Human Mucin-6 (MUC6) is a secreted, gel-forming mucin that helps protect the stomach lining. The site considered here was a patch of beta strands and the loops around them, approached by a helical minibinder of 98 residues. Nothing was measured experimentally: all structures and binding effects are computational predictions.

Target sequence: GHCSLEGGSFVTTFDARPYRFHGTCTYILLQSPQLPEDGALMAVYDKSGVSHSETSLVAVVYLSRQDKIVISQDEVVTNNGEAKWLPYKTRNITVFRQTSTHLQMATSFGLELVVQLRPIFQAYVTVGPQFRGQTRGLCGNFNGDTTDDFTTSMGIAEGTASLFVDSWRAGNCPAALERETDPCS

Starting binder sequence: SKEEQIRKLVEDAKELLEEARELFEEAKRLAEEGNLEEAERELTVAYYELWEAIFKLSAAAYLAGDERLAEELERLAEELLKLIEEVMRLSVEITREE

A model of the two together, with the target as the first chain:
Amino acid sequence: GHCSLEGGSFVTTFDARPYRFHGTCTYILLQSPQLPEDGALMAVYDKSGVSHSETSLVAVVYLSRQDKIVISQDEVVTNNGEAKWLPYKTRNITVFRQTSTHLQMATSFGLELVVQLRPIFQAYVTVGPQFRGQTRGLCGNFNGDTTDDFTTSMGIAEGTASLFVDSWRAGNCPAALERETDPCS
Amino acid sequence: SKEEQIRKLVEDAKELLEEARELFEEAKRLAEEGNLEEAERELTVAYYELWEAIFKLSAAAYLAGDERLAEELERLAEELLKLIEEVMRLSVEITREE
């Protein structure tokens, strides 16, 4: 299964459903019982400064009970807030420079992440077949059916990307984004 | 109409491709002149436009479902991906010169 974050604002799900969104928050890309230690993969978006896209991907975060690995557009890799030299290994995860423009995070549990650093920050998520039908988040549910890929964090299938994306926000967003999500609106 | 929406998406993609080609040629000229910072900015804009064009083609293919139209979209997508690669290569070259 493949999920991609390309062009600043475009997502293609594990079921090959393309969509676009603009936001300045951290979003859950992927949750699954196949990820150990309550693992989740998250994407951080911020304003791009380029007229052709209001927001763009600026970091990818893998979070579990043991690790918080951040790969950011400034090419710095951290775990639990501490900068790490590459290649970086934990028991189940290896982060290394694949090419001059790409970093890779490989895992023993069937998740692979490739990050393109230049010319713009893009991400490519690959999961093994054991994840089929067992994913949640912006990358969809990986069930071979695009009609329910927009399933919210509450389990409701939506017809629009905006409601779906908003439901997958992780934690507190920047103050400007908090106003965008005001429940009174 | 659906057919009008598809035509507009394809025309938008072609327009974005042409603009990206112009930006790429300007970026090459700027790089030859030693103006690497501006060249990099032009390449970044071109790269965003090329991915937007890819997205518009994906939307058109989804709406169409027609095998005949899909072949036209595949040819255009190949042109876009080829230019994406060229933009990437020049961007890397410029970074090394800094």

The starting binder met the target mainly through helix 2, with helix 3 alongside. Each mutant was made from, and compared with, the best design up to that point, called the working design.

The first mutant combined V45N and Y47D in helix 2. Binder V45 had only grazed target H52, while Y47 had hydrogen-bonded to target Q116 and rested against P119 and I120. In short, the predicted result was far worse. The mutant could not be placed reliably on the target. A carboxylate beside nonpolar proline and isoleucine was a plausible cause, though the effects of the two changes could not be separated.

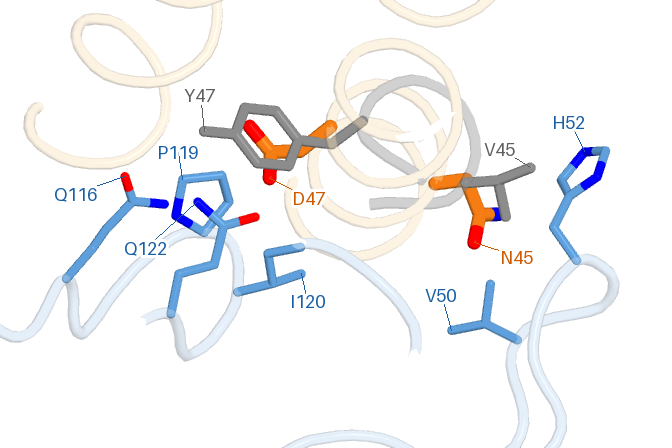
Y47D and V45N near target H52, Q116, P119 and I120, with old side chains in gray, new ones in orange and target residues in blue. Here and below, any dashes link polar atoms that lie close in one sampled model; only those that persist from model to model count as bonds in the text.

The next mutant joined Q5K in helix 1, V45E in helix 2 and T95E in helix 3. Binder Q5 had made no lasting contact, while V45 and T95 had only brushed target H52 and R118, respectively. This mutant's predicted affinity rose above that of the working design, and all three changes were kept. K5 now hydrogen-bonded to the backbone of target S185, E45 lay against target H52, and E95 formed a salt bridge with target R118. Long, charged side chains seemed to suit these polar partners, but the gain belonged to the set as a whole.

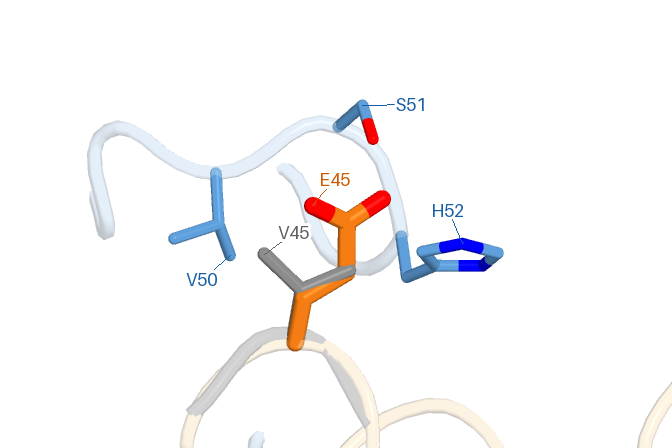
V45E beside target V50, S51 and H52.

S58H replaced a helix 2 serine that had just reached target P18. The prediction for S58H was a setback. Histidine engaged P18 no better than serine had. Elsewhere, binder L9 and F55 picked up target P183 and V11, respectively, while binder Y48 lost its hydrogen bond to target S56. The ring may have added bulk without finding a partner of its own.

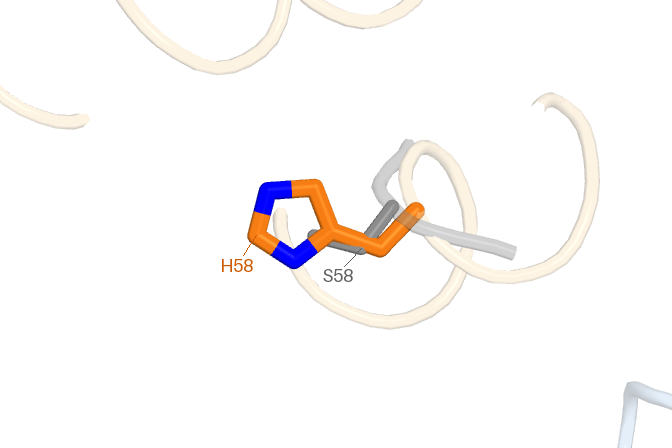
S58H, with no target residue near enough to be drawn.

F55Q changed a helix 2 phenylalanine that had lain across target F10, P18, Y19, R20 and P183. The modelled outcome was a large loss in affinity, and no dependable binding arrangement emerged. The ring had probably anchored the helix by covering a broad patch of the target's strands, something a flexible, polar glutamine would do poorly.

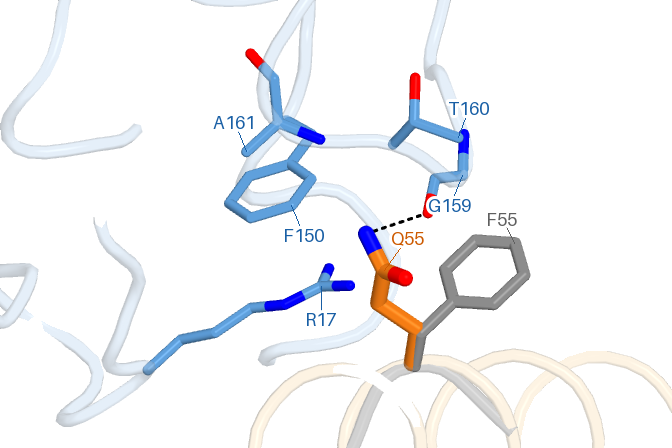
F55Q, with the old binder overlaid on the new pose and target R17, F150, G159, T160 and A161 drawn.

K5Q restored the starting glutamine in place of the lysine that had hydrogen-bonded to the backbone of target S185. For this mutant, computed affinity probably fell, so lysine stayed. Q5 only skimmed target P183, although binder M88 gained a contact with target H102. Because it undid one part of the earlier triple change, this mutant suggested, with some doubt, that K5 had contributed to that gain.

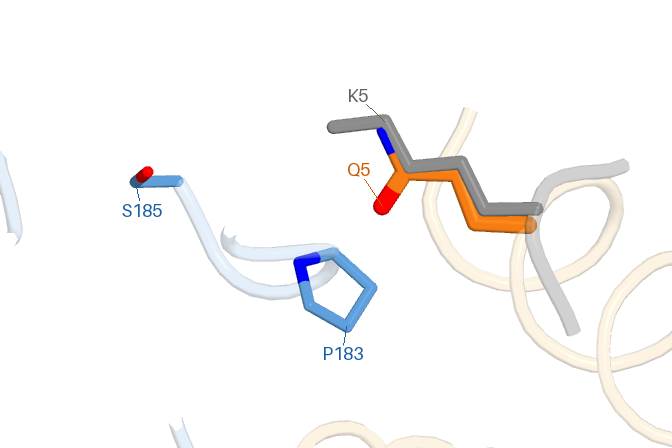
K5Q near target P183 and S185.

Y48H altered a helix 2 tyrosine that had nestled against target G7, V50, S53 and I120 and hydrogen-bonded to S56. Put briefly, the prediction was much worse. The modelled complex was too uncertain for new contacts to be read. Histidine is also aromatic, but it is smaller and more polar, and it probably could not fill the space between these target loops.

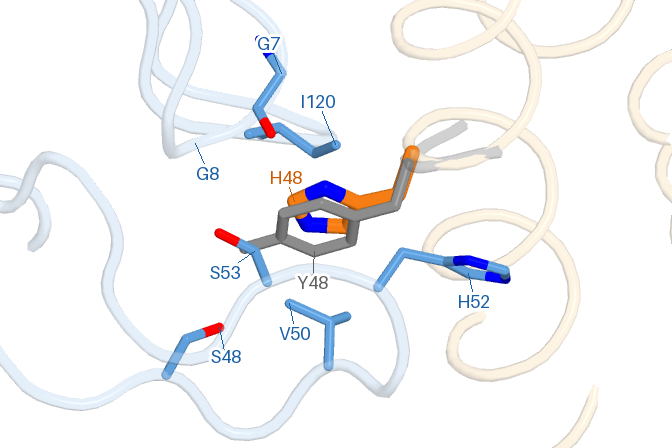
Y48H among target residues including G7, V50, H52, S53 and I120.

S58R returned to the binder serine at the edge of target P18. The mutant's expected affinity climbed above the working design's, and the change was carried forward. R58 formed a salt bridge with target E6, although binder Y48 let go of target S53 and S56, and binder E49 no longer leaned on target H52. The contrast with histidine suggested that reach and charge mattered here: arginine is long and reliably positive, whereas histidine is shorter and mostly uncharged at neutral pH.

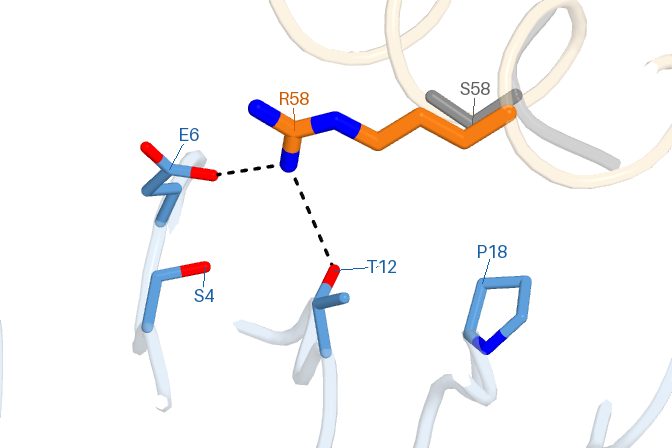
S58R with target S4, E6, T12 and P18.

K5Y put an aromatic ring in place of the helix 1 lysine bonded to the backbone of target S185. The computed verdict was a major setback. Y5 lay against target P183 and hydrogen-bonded to its backbone. Farther away, binder E45 and Y48 lost their packing against target H52, while E45 gained a bond to target S51 and binder Y47 engaged target Q122. These exchanges did not clearly explain so large a drop, and they showed how little a good-looking local contact guarantees.

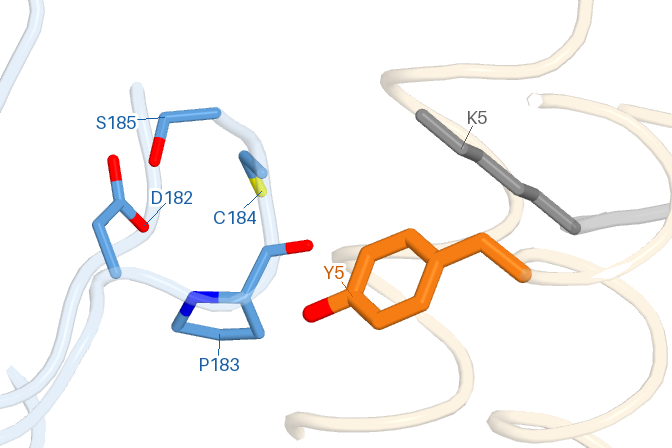
K5Y beside target D182, P183, C184 and S185.

S91F enlarged a helix 3 serine that had made only glancing contact with target P119. The prediction read as a large gain in affinity, and F91 joined the working design. Its ring settled against target R118 and P119. Binder R58 also gained packing against target P18, while binder Y48 lost target G7 and binder Y62 lost a hydrogen bond to target T146. Phenylalanine probably filled a gap, covering the proline ring and the hydrocarbon stem of the arginine. Even a charged target residue can offer useful nonpolar surface.

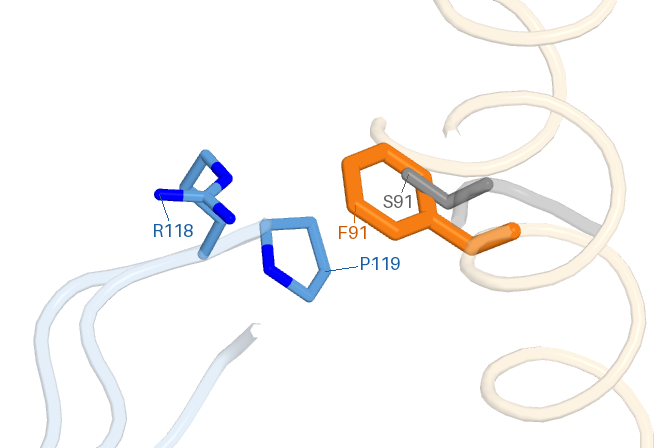
S91F next to target R118 and P119.

Y47V shortened the binder tyrosine that had hydrogen-bonded to target Q116 and rested on P119 and I120. For this mutant, predicted affinity stayed about level, and the working design kept tyrosine. V47 touched only target I120, while binder T44 took up contact with target P119, amid other shifts in packing. The bond to Q116 therefore looked dispensable, at least with a nonpolar side chain in this position.

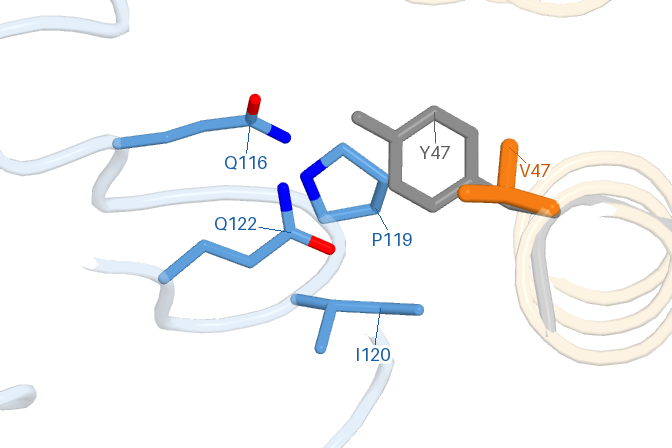
Y47V with target Q116, P119, I120 and Q122.

Y47R placed a positive charge where the same tyrosine had met target Q116, P119 and I120. Summed up, the modelled result was far worse, with no trustworthy placement of the binder. Together with the earlier mutant containing Y47D, this suggested that the nonpolar target loop tolerated charge of either sign poorly, probably because burying a charge means stripping away its water.

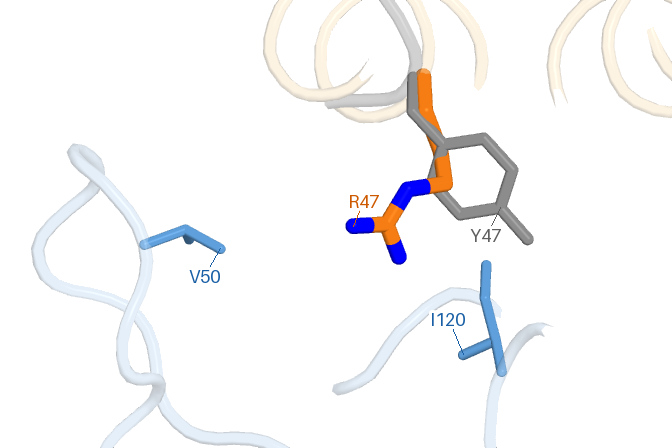
Y47R, with the old binder overlaid on the new pose and target V50 and I120 drawn.

Y47I offered a branched hydrocarbon in place of the tyrosine's contacts with target Q116, P119 and I120. The mutant's computed affinity remained close to the working design's, and the change was not adopted. I47 touched both P119 and I120. Binder K5 gained contacts with target C184 and S185, while binder Y48 and M88 lost target V50 and T101, respectively. As with valine, nonpolar packing appeared to be enough.

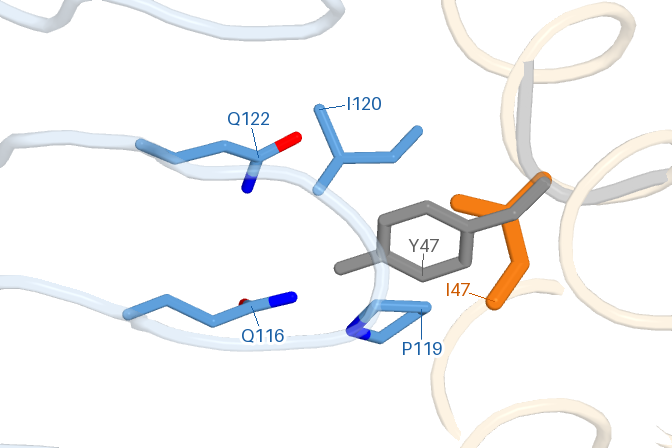
Y47I with target Q116, P119, I120 and Q122.

Y47L exchanged that tyrosine, still bonded to target Q116 and lying on P119 and I120, for leucine. The predicted outcome was a slight improvement, and L47 was kept. Leucine sat against target P119, as did binder T44. Binder Y48 regained target G7 and binder Y62 recovered its bond to target T146, though binder M88 lost target T101. Leucine favors helices more than valine or isoleucine does and may have let its neighbors settle a little better, but so small a difference supported no firm explanation.

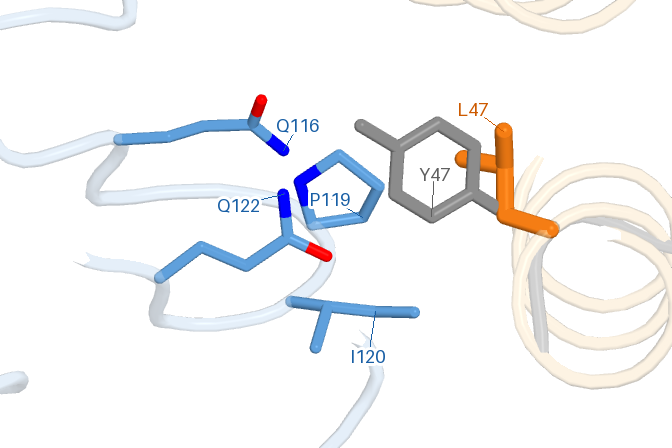
Y47L with target Q116, P119, I120 and Q122.

V92Q changed a helix 3 valine that had lightly touched target S100 and T101. The prediction showed no real difference in affinity, so valine stayed. Q92 hydrogen-bonded to target T101, and binder M88 and F91 also closed in on that residue. Meanwhile, binder E49 lost its packing against target H52, and binder Y62 its bond to target T146. Gains and losses may have cancelled, and an exposed hydrogen bond often adds little because it replaces one with water.

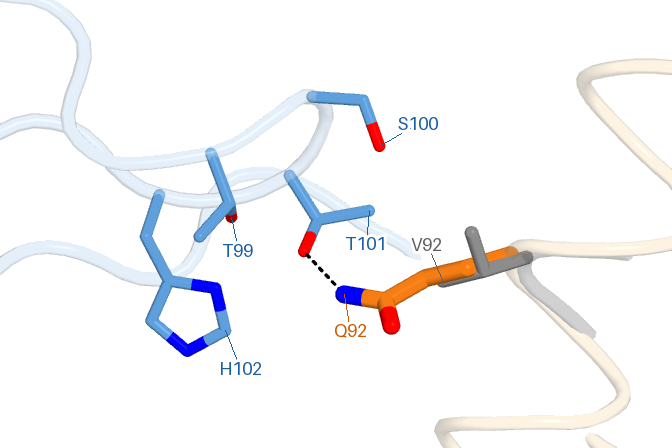
V92Q near target T99, S100, T101 and H102.

The best design overall was the Y47L mutant, which carried Q5K, V45E, Y47L, S58R, S91F and T95E. It was predicted to bind far better than the starting design, and its interface was modelled with confidence.

Final binder sequence: SKEEKIRKLVEDAKELLEEARELFEEAKRLAEEGNLEEAERELTEALYELWEAIFKLRAAAYLAGDERLAEELERLAEELLKLIEEVMRLFVEIEREE

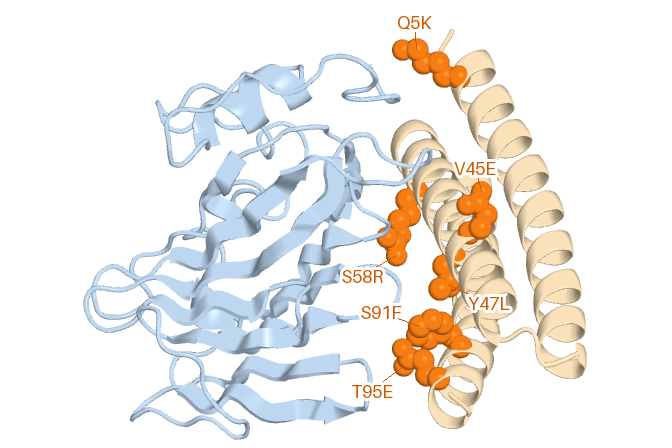
The final complex, with the target in pale blue, the binder in pale orange and the side chains that differ from the start as orange spheres.

Taken together, the predictions favored a nonpolar, largely aromatic core. On helix 2, binder F55 covered target F10, P18 and Y19, and binder Y48 fitted against target G7, V50, H52 and I120. Binder W51 and Y62 also made broad contact, though neither was varied. The target loop around R118, P119 and I120 was best served by an aromatic ring at binder position 91 and an uncharged, hydrophobic side chain at 47, with leucine narrowly ahead.

Around that core, the predictions favored long, charged side chains within reach of a partner: most clearly arginine at binder position 58 for target E6, and probably lysine at 5 for the backbone of target S185. Glutamates at binder positions 45 and 95, facing target H52 and R118, were supported only as part of a group, while position 92 accepted valine or glutamine. The changes to avoid were smaller, more polar replacements for binder Y48 and F55, a charge at 47, histidine at 58 and tyrosine at 5.